Sequence variants of a minibinder against a phage-derived protein

The target is a putative coiled-coil protein of phage origin, from Enterobacterales.

Target sequence: MSEEKGLVRRITEAATSAGGALKGAVDLAKEVNALQVDYNVKSKTIDLLDKLIDARTGQFALTELLNEAKQRIVELESLLEKKQDWDSEKMNYEMYHPITNTVVYVLKPTDDPEFKPHYLCTTCYESGMKSILQYHTSNAAYKILKCHKCSAEYKFPRNIEVSGKTPAPLQPAR

Starting minibinder, 68 residues: SNDPPTGFFARIVPVERDGRPFRAIRALRREGGREILLDELLVPASASTDAFYAKLQALMNVVEAALQ

Structure prediction before any mutation:
Amino acid sequence: MSEEKGLVRRITEAATSAGGALKGAVDLAKEVNALQVDYNVKSKTIDLLDKLIDARTGQFALTELLNEAKQRIVELESLLEKKQDWDSEKMNYEMYHPITNTVVYVLKPTDDPEFKPHYLCTTCYESGMKSILQYHTSNAAYKILKCHKCSAEYKFPRNIEVSGKTPAPLQPAR
Amino acid sequence: SNDPPTGFFARIVPVERDGRPFRAIRALRREGGREILLDELLVPASASTDAFYAKLQALMNVVEAALQ
């Protein structure tokens, strides 16, 4: 390999190795800048290009920036997966009013023998968190359930008309 | 769970009566490894979530009052 071809090849390989993602991002930024696009997109693309060019002046700084970007991508992918899991689980719940001025989320009834009815805190639900309401206290008028994550309290009815009776035990005590 | 560990709890069991599907709301108490049925209410499987939970709340409140 001639020394001149070797130098061009070494420069190309260094640019690719030290900034393979950088070269791709710079090329895309230049293509976006040449397009008829929104100013905000173009401005952000130019800012990215300027930062990548500044990083090029130090081979170490470029490697550090790329590693930080990779780490951030991994973090974002993890957060997106958690959000998608919650978005899917949210579909099992719907809004419920135990009394006129109380709003909670409830698990939709199913025919699953492992179905366990429960209520969710509305505040946590809207923030992307599952929090099952726990019994807190009762008075003559209300039963109060509480979220132990955010301390929100919810009023439930205490006296509701029912048609059932207390039956005899299913098995005798022996 | 909305119930105390030492109190009673609800279990929902699918049942059929006269060829029609229901959800049986069973208020149970665990004693010495046995489950004792305190009360039961049948709700049509076609009932809305609101209707189901209104019946559940009513049953659990009645059972709670009877045990105090």
């Amino acid at each position: 390999m001639s020394e001149e071809k070797g130098l061009v090849r070494r420069i190309t390989e260094a640019a690719t190795s030290a900034g393979g993602a950088l070269k791709g991002a710079v090329d895309l930024a230049k293509e976006v800048n040449a397009l008829q696009v929104d100013y905000n997109v173009k401005s952000k693309t130019i800012d990215l290009l300027d930062k990548l060019i500044d990083a090029r002046t130090g081979q170490f700084a470029l490697t550090e920036l790329l590693n930080e970007a990779k780490q951030r991508i991994v973090e974002l992918e993890s957060l997106l997966e958690k959000k998608q899991d919650w978005d899917s689980e949210k579909m099992n719940y719907e809004m419920y009013h135990p009394i006129t001025n109380t709003v909670v989320y409830v698990l939709k009834p199913t025919d699953d023998p492992e179905f366990k009815p429960h209520y969710l805190c509305t505040t946590c639900y809207e923030s992307g968190m599952k929090s099952i309401l726990q019994y807190h206290t009762s008075n003559a008028a209300y039963k109060i359930l509480k979220c132990h994550k955010c301390s929100a309290e919810y009023k439930f009815p205490r006296n509701i008309e029912v048609s059932g009776k207390t039956p005899a035990p299913l098995q005798p005590a022996r | 769970s909305n119930d105390p560990p030492t109190g009673f709890f609800a279990r929902i069991v699918p049942v059929e009566r006269d060829g029609r599907p229901f959800r049986a709301i069973r208020a149970l108490r665990r004693e010495g490894g046995r489950e004792i049925l305190l009360d039961e209410l049948l709700v049509p499987a076609s009932a809305s979530t609101d209707a189901f939970y209104a019946k559940l709340q009513a049953l659990m409140n009645v059972v709670e009052a009877a045990l105090q």

All structures and binding outcomes described here come from a prediction model and have not been measured.

Variant 1. Two mutations go into the binder's helix, Thr49 to Glu and Gln57 to Glu. Thr49 hydrogen bonds to target Glu94 and touches Pro109, while Gln57 hydrogen bonds to target Tyr96 and lies against Phe156 and Pro157. The pair is predicted to be deleterious, so the starting design remains the parent sequence. No reliable binding pose emerges. An acid beside target Glu94 may be repelled, but either mutation could be responsible.

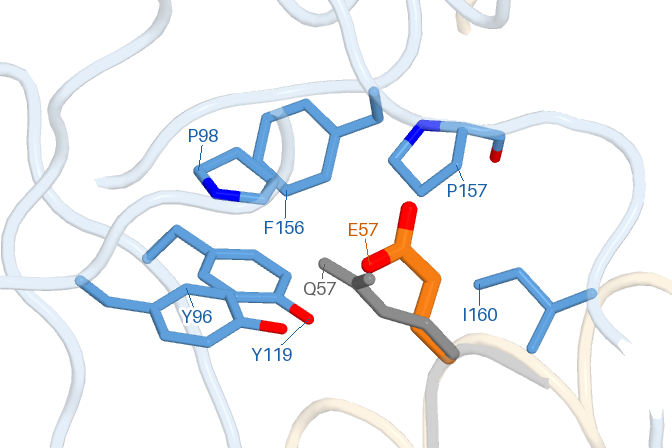
Gln57 to Glu overlaid on the parent pose, with the old side chain gray, the new one orange, and target residues including Tyr96, Phe156 and Pro157 blue. Dashes in these pictures mark polar contacts in a single prediction; the discussion ignores those that don't recur across predictions.

Variant 2. Tyr53 to Ser changes a helix residue that nestles among target Tyr96, Val106, Leu107, Pro117 and Tyr119 and hydrogen bonds to the Leu107 backbone. The prediction is deleterious, and the binder cannot be placed with confidence. Serine is probably too short to fill this hydrophobic site or reach that backbone.

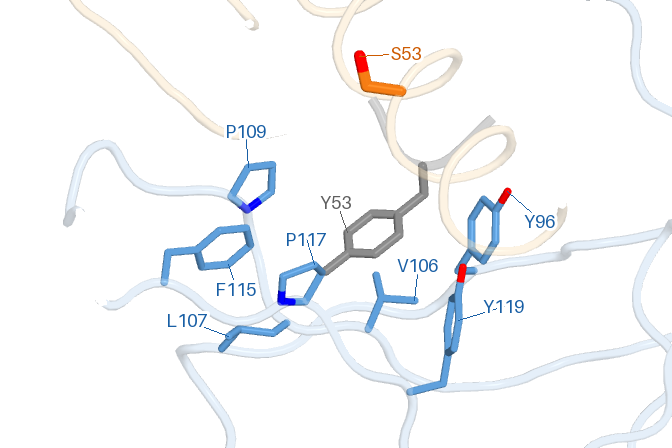
Tyr53 to Ser on the parent pose, among target Tyr96, Val106, Leu107 and Pro117.

Variant 3. Asp39 to Leu, in the binder's third strand, comes with Val62 to Thr in the helix. The original residues touch target Pro167 and Val162, respectively. Together the mutations are predicted to be strongly deleterious, leaving no dependable pose. A hydroxyl may spoil the nonpolar contact between the valines, though the two effects cannot be separated.

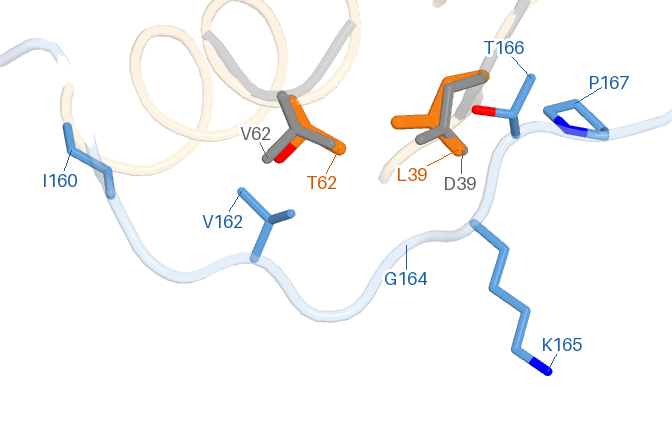
Asp39 to Leu and Val62 to Thr on the parent pose, near target Val162 and Pro167.

Variant 4. Leu38 to Asn alters a third-strand residue that only grazes target Pro167. The predicted effect is strongly deleterious, and the binder's position becomes uncertain. So faint a contact does not explain this. The leucine may instead support the binder's own fold.

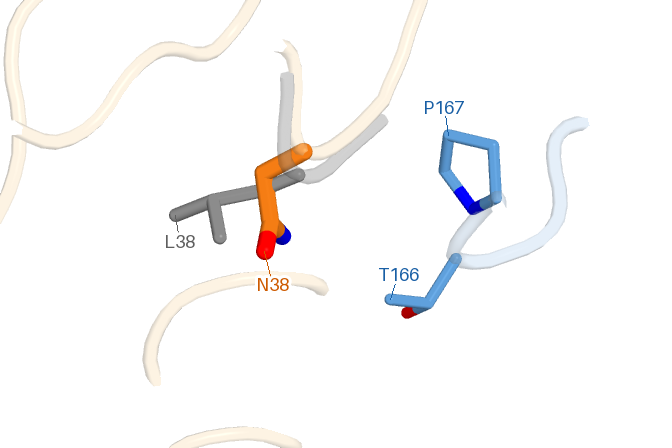
Leu38 to Asn on the parent pose, beside target Thr166 and Pro167.

Variant 5. Thr49 to Lys replaces the helix residue that meets target Glu94 and Pro109. It is predicted to be strongly deleterious. Lysine could in principle pair with the glutamate, yet no convincing complex forms. Threonine's compact shape and hydroxyl likely matter more here than opposite charge.

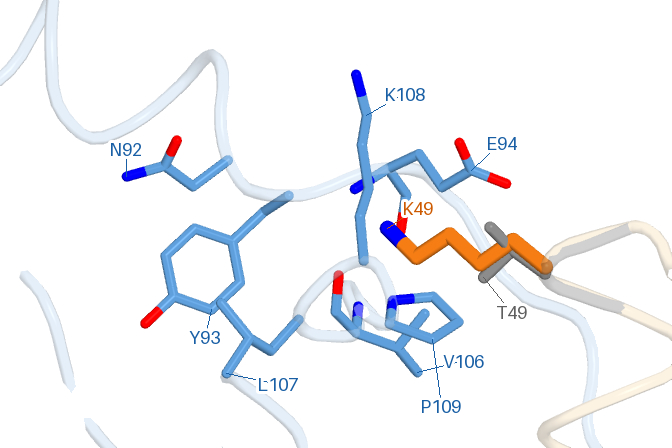
Thr49 to Lys on the parent pose, near target Glu94 and Pro109.

Variant 6. Ala58 to Glu changes a helix position that rests against target Ile160 and Val162. The model predicts a strongly deleterious effect and finds no trustworthy pose. A long, charged side chain is presumably hard to accommodate where a methyl group meets two hydrophobic residues.

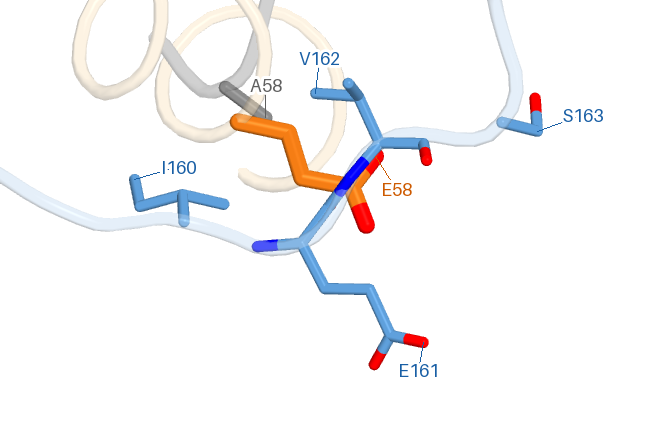
Ala58 to Glu on the parent pose, by target Ile160 and Val162.

Variant 7. Gln57 to Phe puts a ring at the helix position that contacts target Tyr96, Phe156 and Pro157. This is predicted to be deleterious, with a pose too uncertain to read. Despite the aromatic neighbors, losing glutamine's ability to hydrogen bond may cost more than a ring can repay.

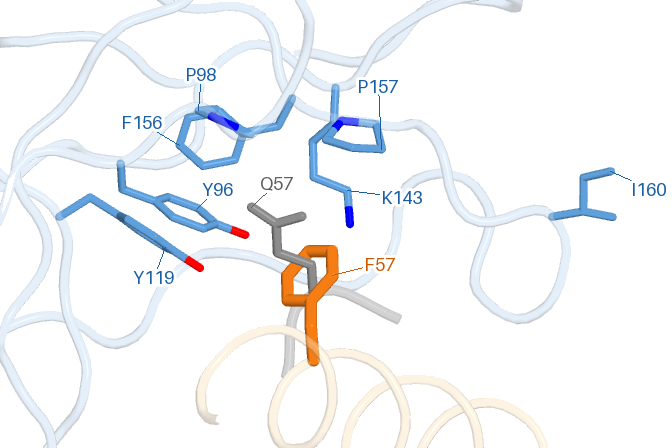
Gln57 to Phe, with target Tyr96, Tyr119, Phe156 and Pro157.

Variant 8. Leu59 to Lys affects a helix residue that just brushes target Val162. The predicted outcome is strongly deleterious, and no pose is well supported. Target contacts offer little explanation, but a charge here might disturb packing between the binder's helix and its strands.

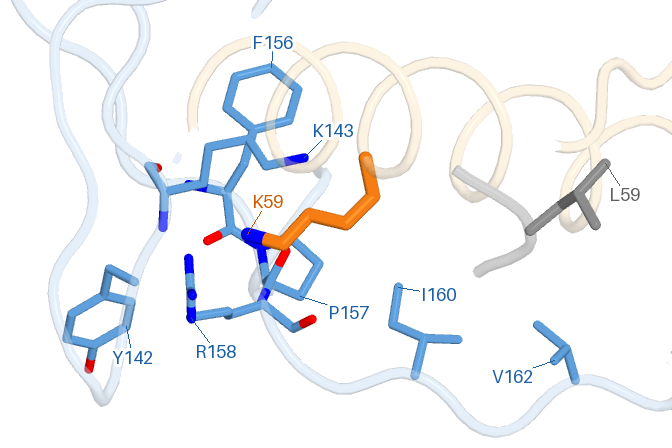
Leu59 to Lys on the parent pose, with target Ile160 and Val162.

Variant 9. Thr49 to Arg is paired with Val62 to Glu, at opposite ends of the helix. Thr49 contacts target Glu94 and Pro109, and Val62 meets target Val162. The combination is predicted to be strongly deleterious and yields no reliable complex. Both sites may prefer compact, uncharged residues, although neither mutation is tested alone.

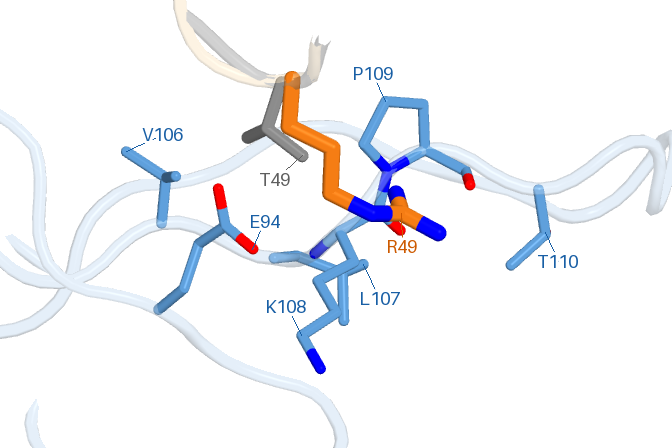
Thr49 to Arg on the parent pose, near target Glu94, Lys108 and Pro109.

Variant 10. Asn2 to Phe, in the binder's N-terminal loop, accompanies Ala54 to Val in the helix. Asn2 lightly touches target Tyr135, and Ala54 skims target Tyr96. The pair is predicted to be strongly beneficial, and both mutations enter the parent sequence. Phe2 now lies against target Tyr119 and Leu145, while Val54 still makes only glancing contact. Binder Asp50 also no longer sits close to the like charge of target Glu94. Added hydrophobic contact and reduced repulsion could both help, but the gain cannot be assigned to one mutation.

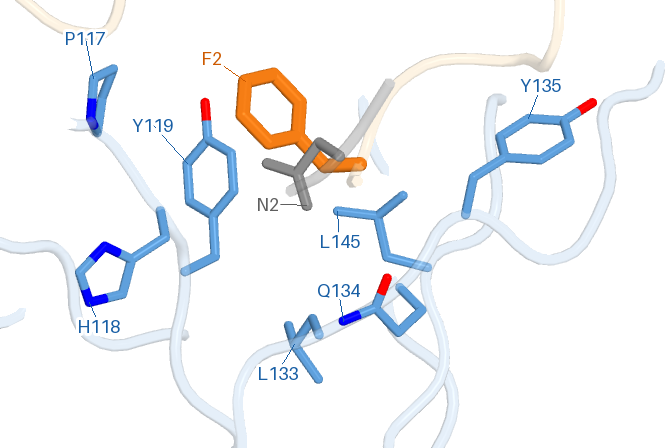
Asn2 to Phe, with target Tyr119, Tyr135 and Leu145.

Variant 11. Pro4 to Asp in the loop is combined with Asp50 to Glu in the helix. In the parent sequence, these residues touch target Tyr135 and Tyr96, respectively. The variant is predicted to be neutral and is not carried forward. Glu50 keeps its contact, Asp4 finds no steady partner, and the pose shifts. Binder Phe2 leaves target Tyr119 and Leu145, and binder Asn61 stops packing against target Arg158. The contacts do not show why these losses are tolerated.

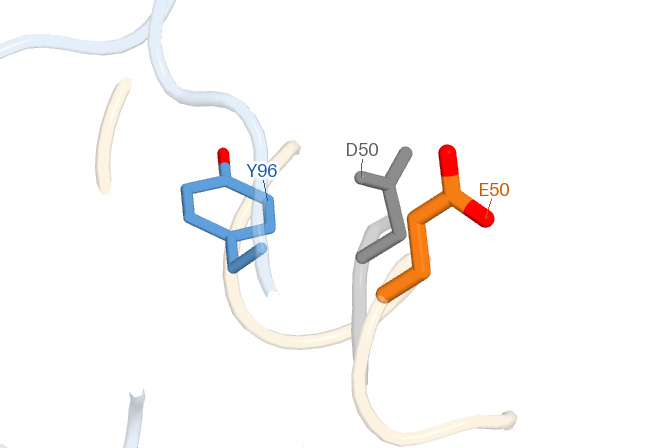
Asp50 to Glu, beside target Tyr96.

Variant 12. Gln57 to Met replaces a helix residue that now hydrogen bonds to target Tyr119 and touches Phe156. A strongly deleterious effect is predicted. Methionine settles against target Pro98, Pro157 and Ile160 without the hydrogen bond. Elsewhere, binder Phe2 loses target Leu145, binder Val62 loses target Val162, and binder Asp50 again approaches target Glu94. As with phenylalanine, nonpolar bulk seems a poor substitute for the amide.

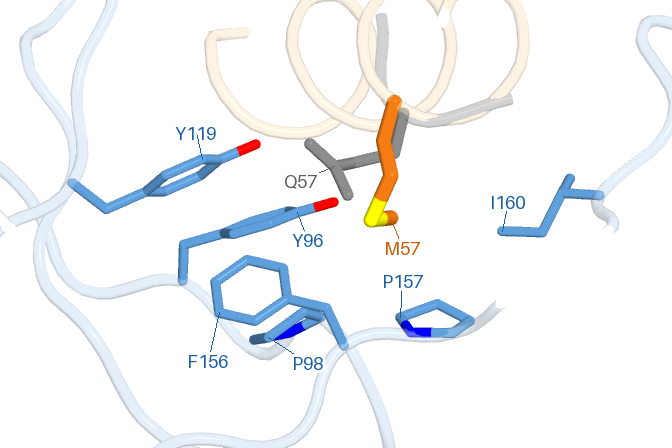
Gln57 to Met, with target Pro98, Tyr119, Pro157 and Ile160.

Variant 13. Phe2 to Asp exchanges the loop's ring, which rests on target Tyr119 and Leu145, for a small acid. The mutation is predicted to be strongly deleterious, and the model cannot settle on a pose. This single change suggests that hydrophobic bulk is valuable here, though the added charge may also hurt.

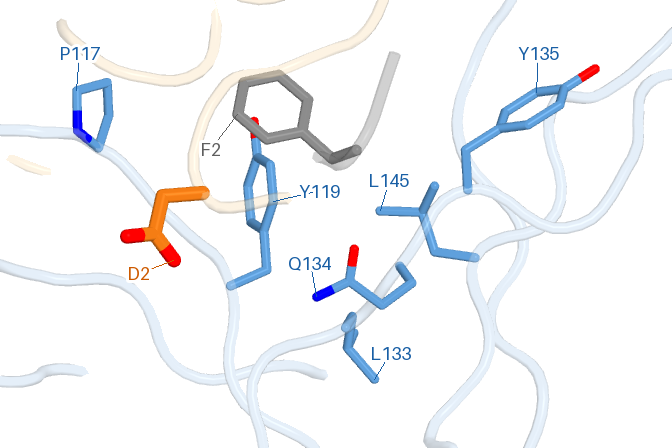
Phe2 to Asp on the parent pose, near target Tyr119 and Leu145.

Variant 14. Asp39 to Pro and Leu41 to Phe both fall in the third strand. Asp39 now forms a salt bridge with target Lys165, and Leu41 touches target Val162. The prediction is strongly deleterious, with no dependable pose. Proline removes the charge and a backbone hydrogen bond donor, which may disrupt the strand, but the larger ring could also contribute.

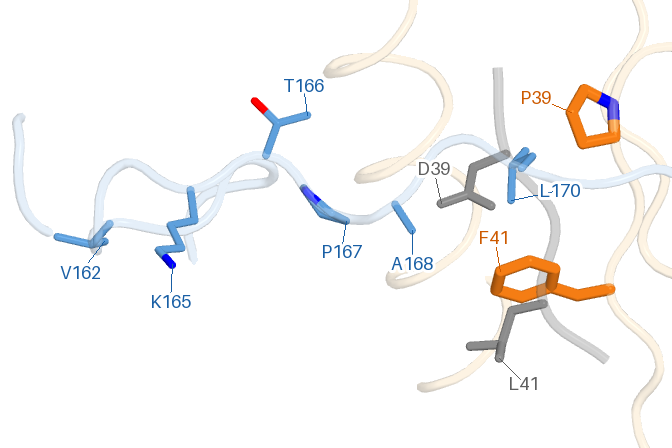
Asp39 to Pro and Leu41 to Phe, with target Val162, Lys165 and Pro167.

Variant 15. Leu59 to Phe enlarges a helix residue in marginal contact with target Val162 and Lys165. It is predicted to be beneficial and joins the parent sequence. Phe59 itself has no consistent target contact. Binder Phe2 trades target Tyr119 and Leu145 for Ser138, Asn139 and Ala140, and binder Pro5 leaves target Tyr135. The effect is probably indirect, perhaps through packing within the binder, which would also fit the result with lysine.

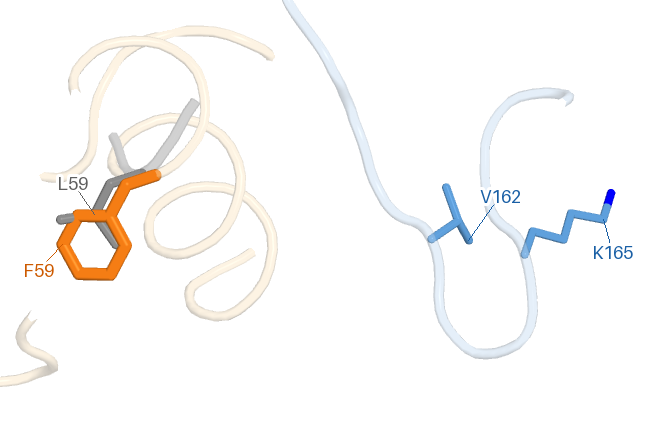
Leu59 to Phe, with target Val162 and Lys165.

Variant 16. Phe52 to Ile changes a helix residue that lies against target Pro109 and Phe115. This is predicted to be strongly deleterious, and confidence in the pose is lost. A branched side chain likely cannot reproduce the contact that a flat aromatic face makes with those two rings.

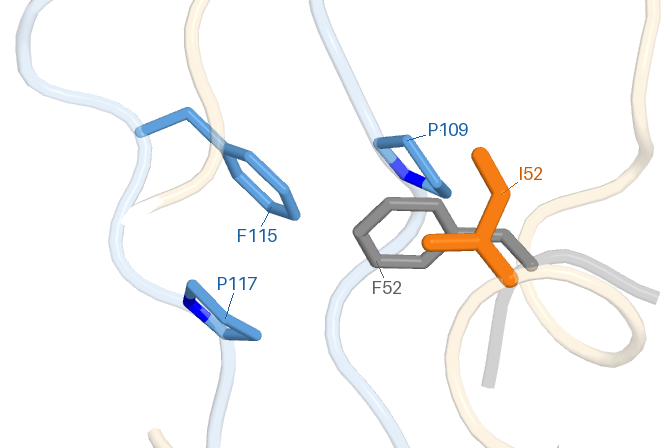
Phe52 to Ile on the parent pose, near target Pro109 and Phe115.

The best design overall is variant 15, which carries Asn2 to Phe, Ala54 to Val and Leu59 to Phe. It is predicted to be far better than the starting design, with a confidently modelled interface.

Final sequence: SFDPPTGFFARIVPVERDGRPFRAIRALRREGGREILLDELLVPASASTDAFYVKLQAFMNVVEAALQ

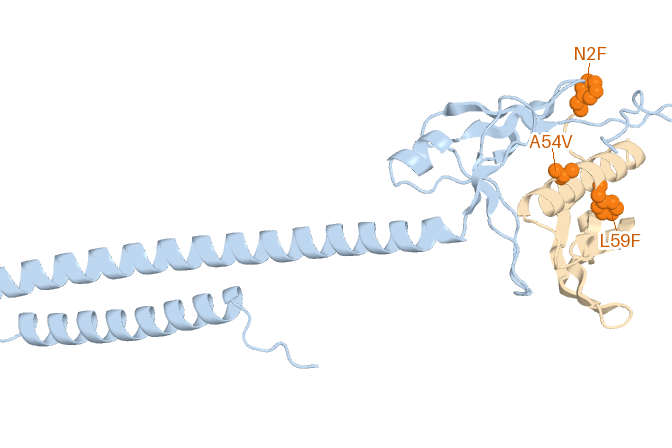
The final complex, with the target pale blue, the binder pale orange, and side chains that differ from the start as orange spheres.

The predictions favor a binder whose helix carries the interface. Aromatic residues suit positions 52 and 53, with Phe52 against target Pro109 and Phe115, and Tyr53 filling the neighboring hydrophobic site while bonding to the backbone of target Leu107. Neutral hydrogen bonding residues flank them: Thr49 for target Glu94 and Gln57 for target Tyr96, which binder Val54 also contacts. In the loop, the predictions prefer a hydrophobic ring at position 2. Binder Ile12, Arg23, Leu56, Asn61 and Glu64 add further contacts, including salt bridges to target Asp111 and Lys143, but no variant tests them.

The predictions also favor nonpolar residues at binder positions 38, 58 and 59, even where target contact is slight. They argue against charge at 2, 49, 58 or 59, against removing the rings at 52 and 53, and against trading the amide at 57 for a hydrophobic side chain.